The site on this ferroxidase from Dikarya poses a mixed chemical problem. Its strands and loops set valine, tryptophan and proline beside amides and arginines, so a binder must cover nonpolar surface while offering partners to nearby polar groups. All structures here are computed, and every gain or loss in binding is a prediction rather than a measurement.

Target sequence: MDEYHALSDKAMDDILATLEEVVETRGNTNHEVDYHSGVLTLHLGQSGTYVINKQPPNKQIWLSSPISGPKRYDYHEETRTWVYSRDNRTLDGLLSEELSTIFGEPIKFSLD

Starting minibinder, 75 residues: GQVFSENHVDGLFIVQVLPVDLDEKEAKKYRELLKEGKIVRFKGKEYYAIRVYEAVSFLKDKKTKKWYQGILRKQ

Backbone model:
Amino acid sequence: MDEYHALSDKAMDDILATLEEVVETRGNTNHEVDYHSGVLTLHLGQSGTYVINKQPPNKQIWLSSPISGPKRYDYHEETRTWVYSRDNRTLDGLLSEELSTIFGEPIKFSLD
Amino acid sequence: GQVFSENHVDGLFIVQVLPVDLDEKEAKKYRELLKEGKIVRFKGKEYYAIRVYEAVSFLKDKKTKKWYQGILRKQ
Repeated sequence: MDEYHALSDKAMDDILATLEEVVETRGNTNHEVDYHSGVLTLHLGQSGTYVINKQPPNKQIWLSSPISGPKRYDYHEETRTWVYSRDNRTLDGLLSEELSTIFGEPIKFSLD
Repeated sequence: GQVFSENHVDGLFIVQVLPVDLDEKEAKKYRELLKEGKIVRFKGKEYYAIRVYEAVSFLKDKKTKKWYQGILRKQ
């Protein structure tokens, strides 16, 4: 359990740092990011709201995307990535793709 | 005896209700736990609720039987 929290907290902190930069440099007053108690909420005005949260009972990170719906990520130690088993995509890959589309310019997430 | 509340689970405000991707095994597990759960009303809908983590509850719509995730926040 402590390993899960260390890995998931690092992932959440990395996501938050990237999103804070994106909102600061490319956002407007309708865009904001909030993080509390393992739950990250990204408000994008008309584009909708992302929620990314730790799910300790499952040792997962859950994502609610206004574009692609709910996703559930497991940590794969061999690749050091968070992967959703149903589509084999990484959490950082999905965020990079969707946010780049929303903002109309390249945005890259990297979760070691 | 179930506990009824408005906009709260275990004294925490529901700030968002989201769809979830629960498979049948998980749904069955949480249905058993809901026997000790609470009933909450949020935006005109009633749910069976069970808190699964500090800021997260599962909610089962009483009418449609669909599952949701409730995001919780201290006031």

Each trial changes a binder residue in the baseline, the best design so far.

## Trial 1: D21V

With D21V, predicted binding is weaker. The binder's loop residue Asp21 rests against target Pro70, makes a backbone hydrogen bond to Arg72, hydrogen-bonds to Tyr84 and forms a salt bridge with Arg86. Valine has no polar side chain to offer, which may be why the variant cannot be placed reliably.

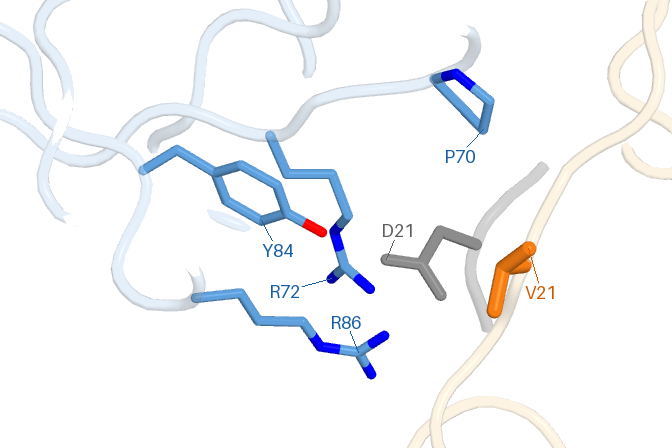
D21V overlaid on the baseline pose near Pro70, Arg72, Tyr84 and Arg86, with the old side chain gray, the new one orange and target residues blue. Throughout, dashed lines are the polar contacts of just the one model drawn; the text counts only contacts that most of the models share.

## Trial 2: L22M

L22M leaves predicted affinity about level. The binder's Leu22 only brushes target Trp62 and Arg72, and methionine brushes Arg72 alone. Binder Asp21 gains contact with Arg72, to no evident benefit. The baseline stays.

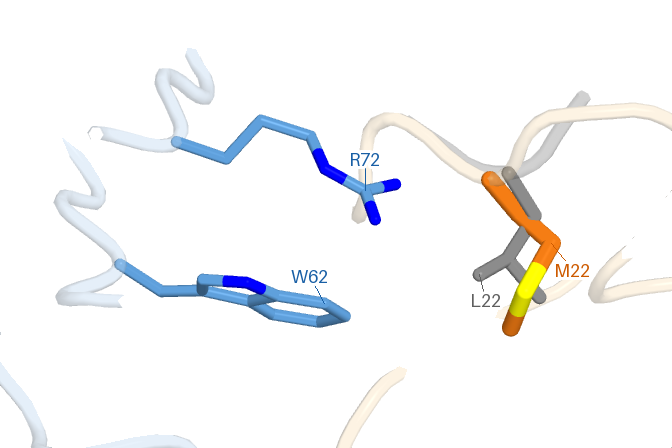
L22M beside target Trp62 and Arg72.

## Trial 3: K66R

K66R makes no appreciable difference to predicted binding. Neither side chain at this binder strand position keeps contact with the target, and both are positive. Lysine remains.

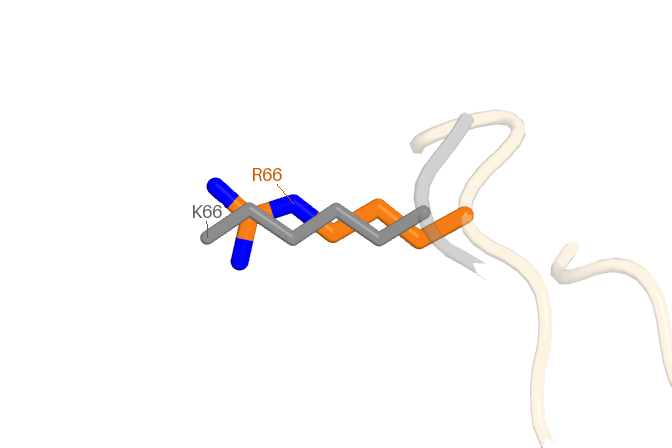
K66R, with no target residue close enough to draw.

## Trial 4: Y53F

Y53F is predicted to bind about as well as the baseline and is not kept. Binder Tyr53 lies against target Pro56. Phenylalanine adds Gly38 and Lys54, while binder Glu54 gains a hydrogen bond to Ser37. The hydroxyl seems dispensable here, and extra contacts need not mean improvement.

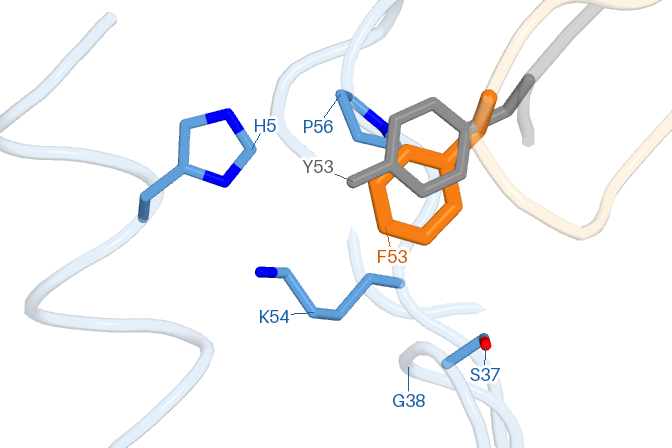
Y53F among target His5, Ser37, Gly38, Lys54 and Pro56.

## Trial 5: V56A

V56A is expected to hurt severely. The binder's strand residue Val56 only grazes target Val39, Asn53 and Gln55, yet alanine leaves the pose uncertain. Such light contacts hardly explain the loss, though valine's preference for strands may matter.

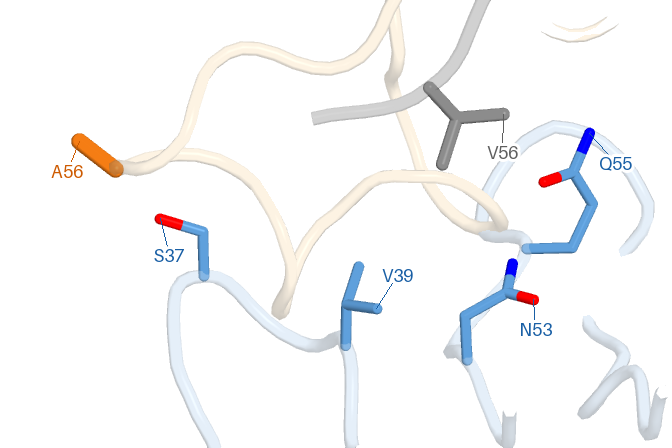
V56A overlaid on the baseline pose near target Val39, Asn53 and Gln55.

## Trial 6: Q69K

Predicted affinity is higher with Q69K, which enters the baseline. On a binder strand, Gln69 hydrogen-bonds to target Asn53 and touches Trp62. Lysine keeps the bond but loses the ring contact, and binder Val56 settles against Asn53. The flexible amine may let this patch fit more closely.

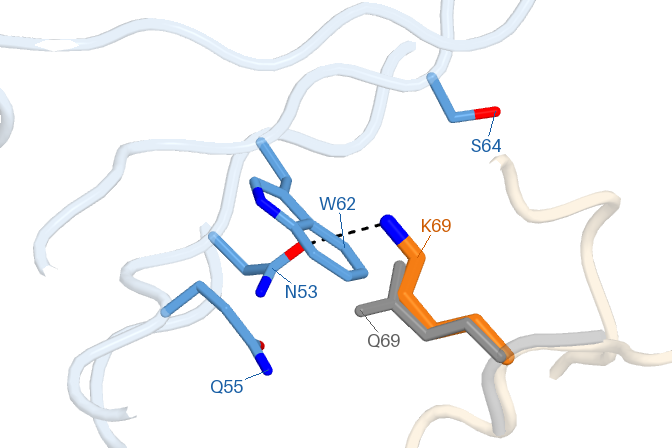
Q69K among target Asn53, Gln55, Trp62 and Ser64.

## Trial 7: E26A

The E26A variant is less likely to bind, by the model. From the binder's helix, Glu26 hydrogen-bonds to target Asn58 and forms a salt bridge with Arg72, whereas alanine merely skims Asn58. Binder Asp21 and Asp23 now pair with Arg72, and Lys29 bonds to the Pro57 backbone, but these apparently cannot replace the glutamate.

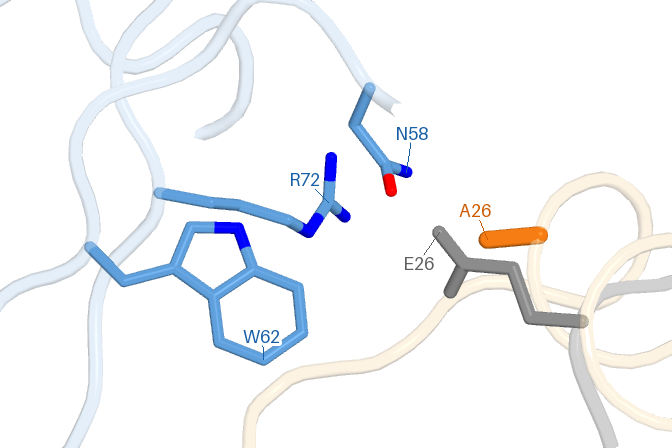
E26A near target Asn58, Trp62 and Arg72.

## Trial 8: L18F

L18F makes predicted binding much weaker. The binder's strand residue Leu18 sits against target Val51, and phenylalanine also reaches Ser64. Binder Tyr53 gains contact with Lys54 and Lys69 bonds to Ser64, but Asp21 loses its salt bridge with Arg86. The ring may shift the binder at that pair's expense.

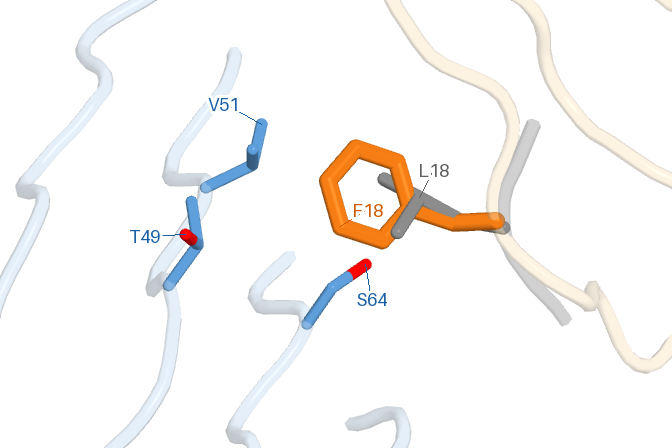
L18F beside target Thr49, Val51 and Ser64.

## Trial 9: E26R

With E26R, predicted affinity is far lower. No dependable pose emerges. The change puts a positive charge where the binder's glutamate pairs with target Arg72. Since reversing the charge costs more than removing it, repulsion probably compounds the lost attraction.

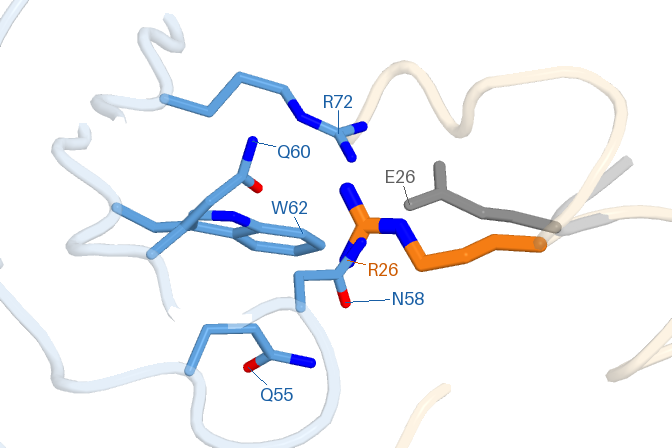
E26R overlaid on the baseline pose near target Asn58, Gln60 and Arg72.

## Trial 10: K69R

K69R is predicted to bind worse. Arginine lies against target Trp62 but gives up lysine's hydrogen bond to Asn53, and binder Val56 loses its Asn53 contact too. Positive charge alone seems insufficient, and the broad guanidinium group may fit less well than an amine.

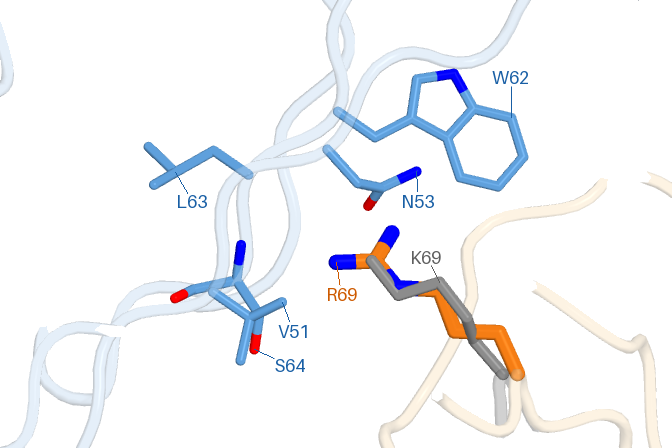
K69R near target Asn53, Trp62 and Ser64.

## Trial 11: Q16K

By the model, Q16K is much less likely to bind. The binder's strand residue Gln16 has only faint contact with target Thr49 and Val51, yet lysine leaves no reliable placement. The added charge may be unwelcome, but the contacts do not establish a cause.

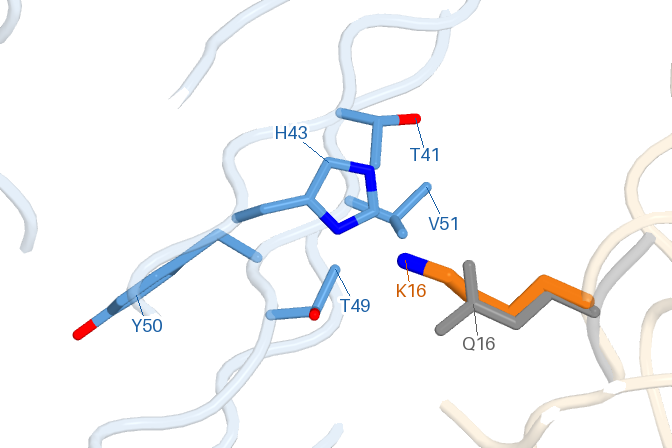
Q16K overlaid on the baseline pose near target His43, Thr49 and Val51.

## Trial 12: A55H

A55H is expected to hurt. The binder's loop residue Ala55 lightly meets target Ser37 and Val39, while histidine rests more fully against Ser37. The larger ring may crowd the loop, although the contacts leave this open.

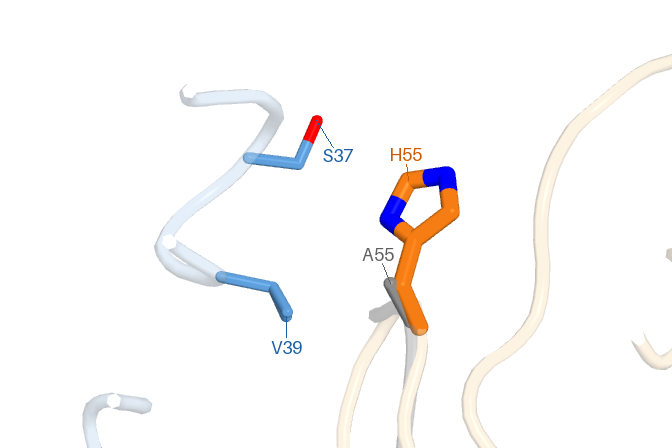
A55H beside target Ser37 and Val39.

## Trial 13: V56L

Predicted binding is far weaker with V56L. Binder Val56 now lies against target Asn53, and leucine, like alanine, yields no trustworthy pose. A cost from both smaller and larger side chains suggests that valine's size and branching near the backbone suit this strand position.

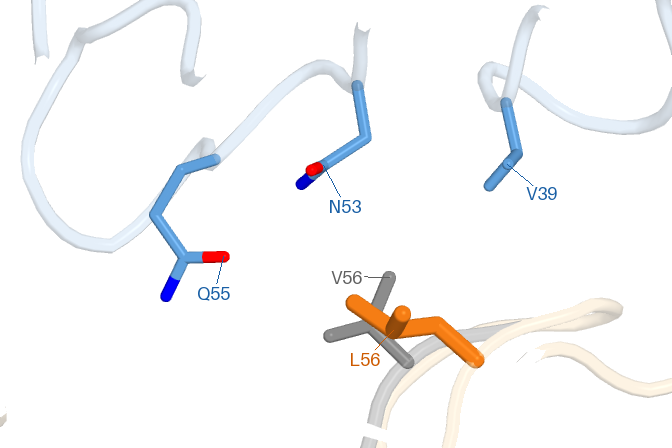
V56L overlaid on the baseline pose near target Val39, Asn53 and Gln55.

## Trial 14: F58M

F58M is predicted to bind much better and is carried forward. Both side chains at this binder strand position contact target Trp62, but the binder's helix gains new partners. Lys29 hydrogen-bonds to the Pro57 backbone, and Tyr30 bonds to Gln55 and rests on Pro57. Flexible methionine may let the helix approach while still covering the tryptophan.

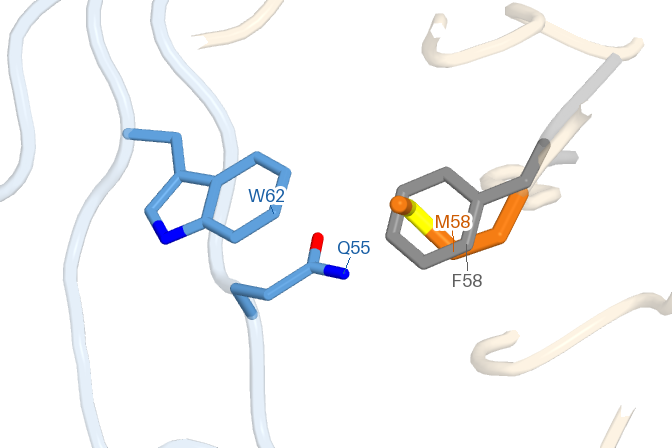
F58M beside target Gln55 and Trp62.

## Trial 15: D21F

D21F lowers predicted affinity sharply. As with valine, the binder cannot be positioned with confidence. Phenylalanine cannot reproduce aspartate's bonds to target Tyr84 and Arg86, and its bulk may add to the penalty.

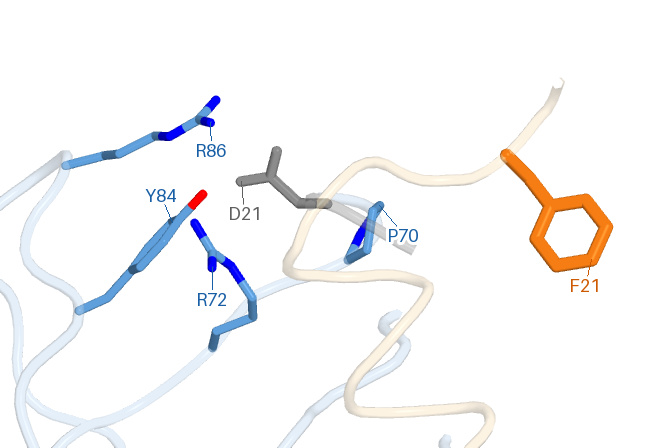
D21F overlaid on the baseline pose near target Pro70, Arg72, Tyr84 and Arg86.

## Trial 16: L72N

L72N is expected to hurt greatly. Binder Leu72 hardly meets the target, only grazing His36, yet asparagine leaves the complex uncertain. Direct contacts do not explain this. Leucine may instead support the binder's own strand.

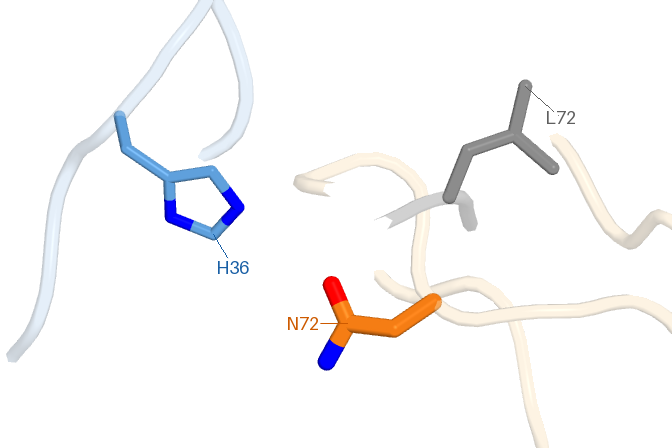
L72N overlaid on the baseline pose near target His36.

## Trial 17: L18I

Predicted affinity is lower with L18I. Isoleucine still meets target Val51, and binder Tyr30 and Val52 gain contact with Trp62 and Pro57, respectively. However, binder Asp21 loses Pro70 and its bond to Tyr84, and Arg73 loses a hydrogen bond to target His36. As with phenylalanine, a new shape here seems to disturb the Asp21 loop.

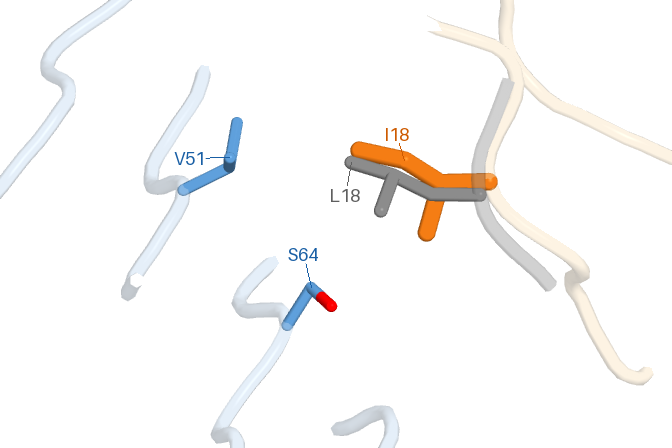
L18I beside target Val51 and Ser64.

## Trial 18: K29I

K29I is expected to help and joins the baseline. On the binder's helix, isoleucine gives up lysine's bond to the target's Pro57 backbone and only brushes Asn58. Binder Tyr30 gains contact with Gln55 and Trp62, and Asp21 gains a backbone hydrogen bond with Arg86. Better seating of Tyr30 may outweigh the losses, which include the bonds from Asp21 to Tyr84 and from Glu26 to Asn58.

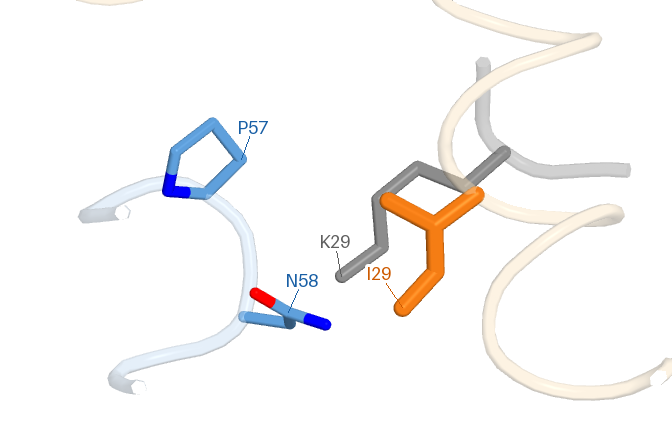
K29I beside target Pro57 and Asn58.

## Trial 19: K38V

Predicted binding is essentially unchanged by K38V. This binder strand position has no lasting target contact with either side chain, and lysine is retained.

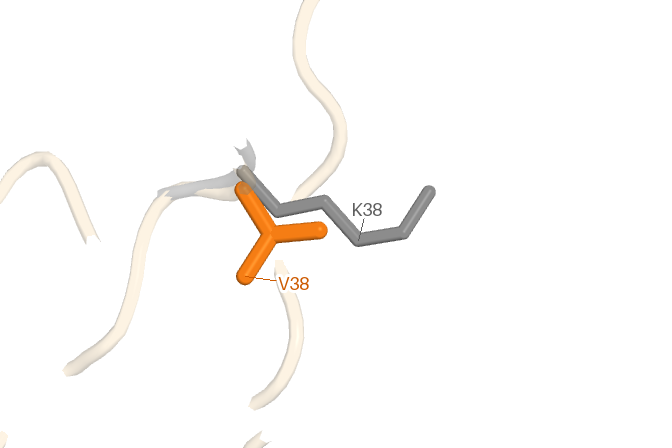
K38V, with no target residue within drawing range.

## What the target wants

The best design carries Q69K, F58M and K29I. It has a confidently modelled interface and is predicted to bind far better than the start.

Final sequence: GQVFSENHVDGLFIVQVLPVDLDEKEAKIYRELLKEGKIVRFKGKEYYAIRVYEAVSMLKDKKTKKWYKGILRKQ

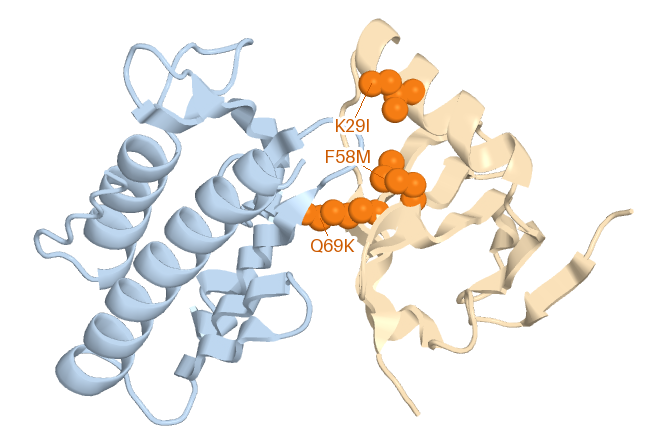
The final complex, with the target pale blue, the binder pale orange and side chains that differ from the start as orange spheres.

The predictions favor acidic binder residues facing the target's arginines, Asp21 for Arg86 and Glu26 for Arg72. Between the polar contacts, they favor nonpolar side chains of particular shapes: Leu18 against Val51, Val56 against Asn53 and Met58 against Trp62. Lys69 supplies an amine for Asn53 and Ser64, and in the final model it also touches Trp62.

On the binder's helix, isoleucine is preferred at position 29, beside a Tyr30 that hydrogen-bonds to target Gln55 and Asn58 and covers Pro57 and Trp62. Binder Val20 lies against Trp62, and Ile71 against Val39 and Val51, though no trial changes Val20, Tyr30 or Ile71. Positions 22, 38, 53 and 66 tolerate the replacements tried.

The predictions argue against removing either acid, making position 26 positive, reshaping Leu18 or Val56, or placing histidine at 55 or arginine at 69. They also favor keeping Gln16 and Leu72, since light contact with the target does not make a residue safe to change.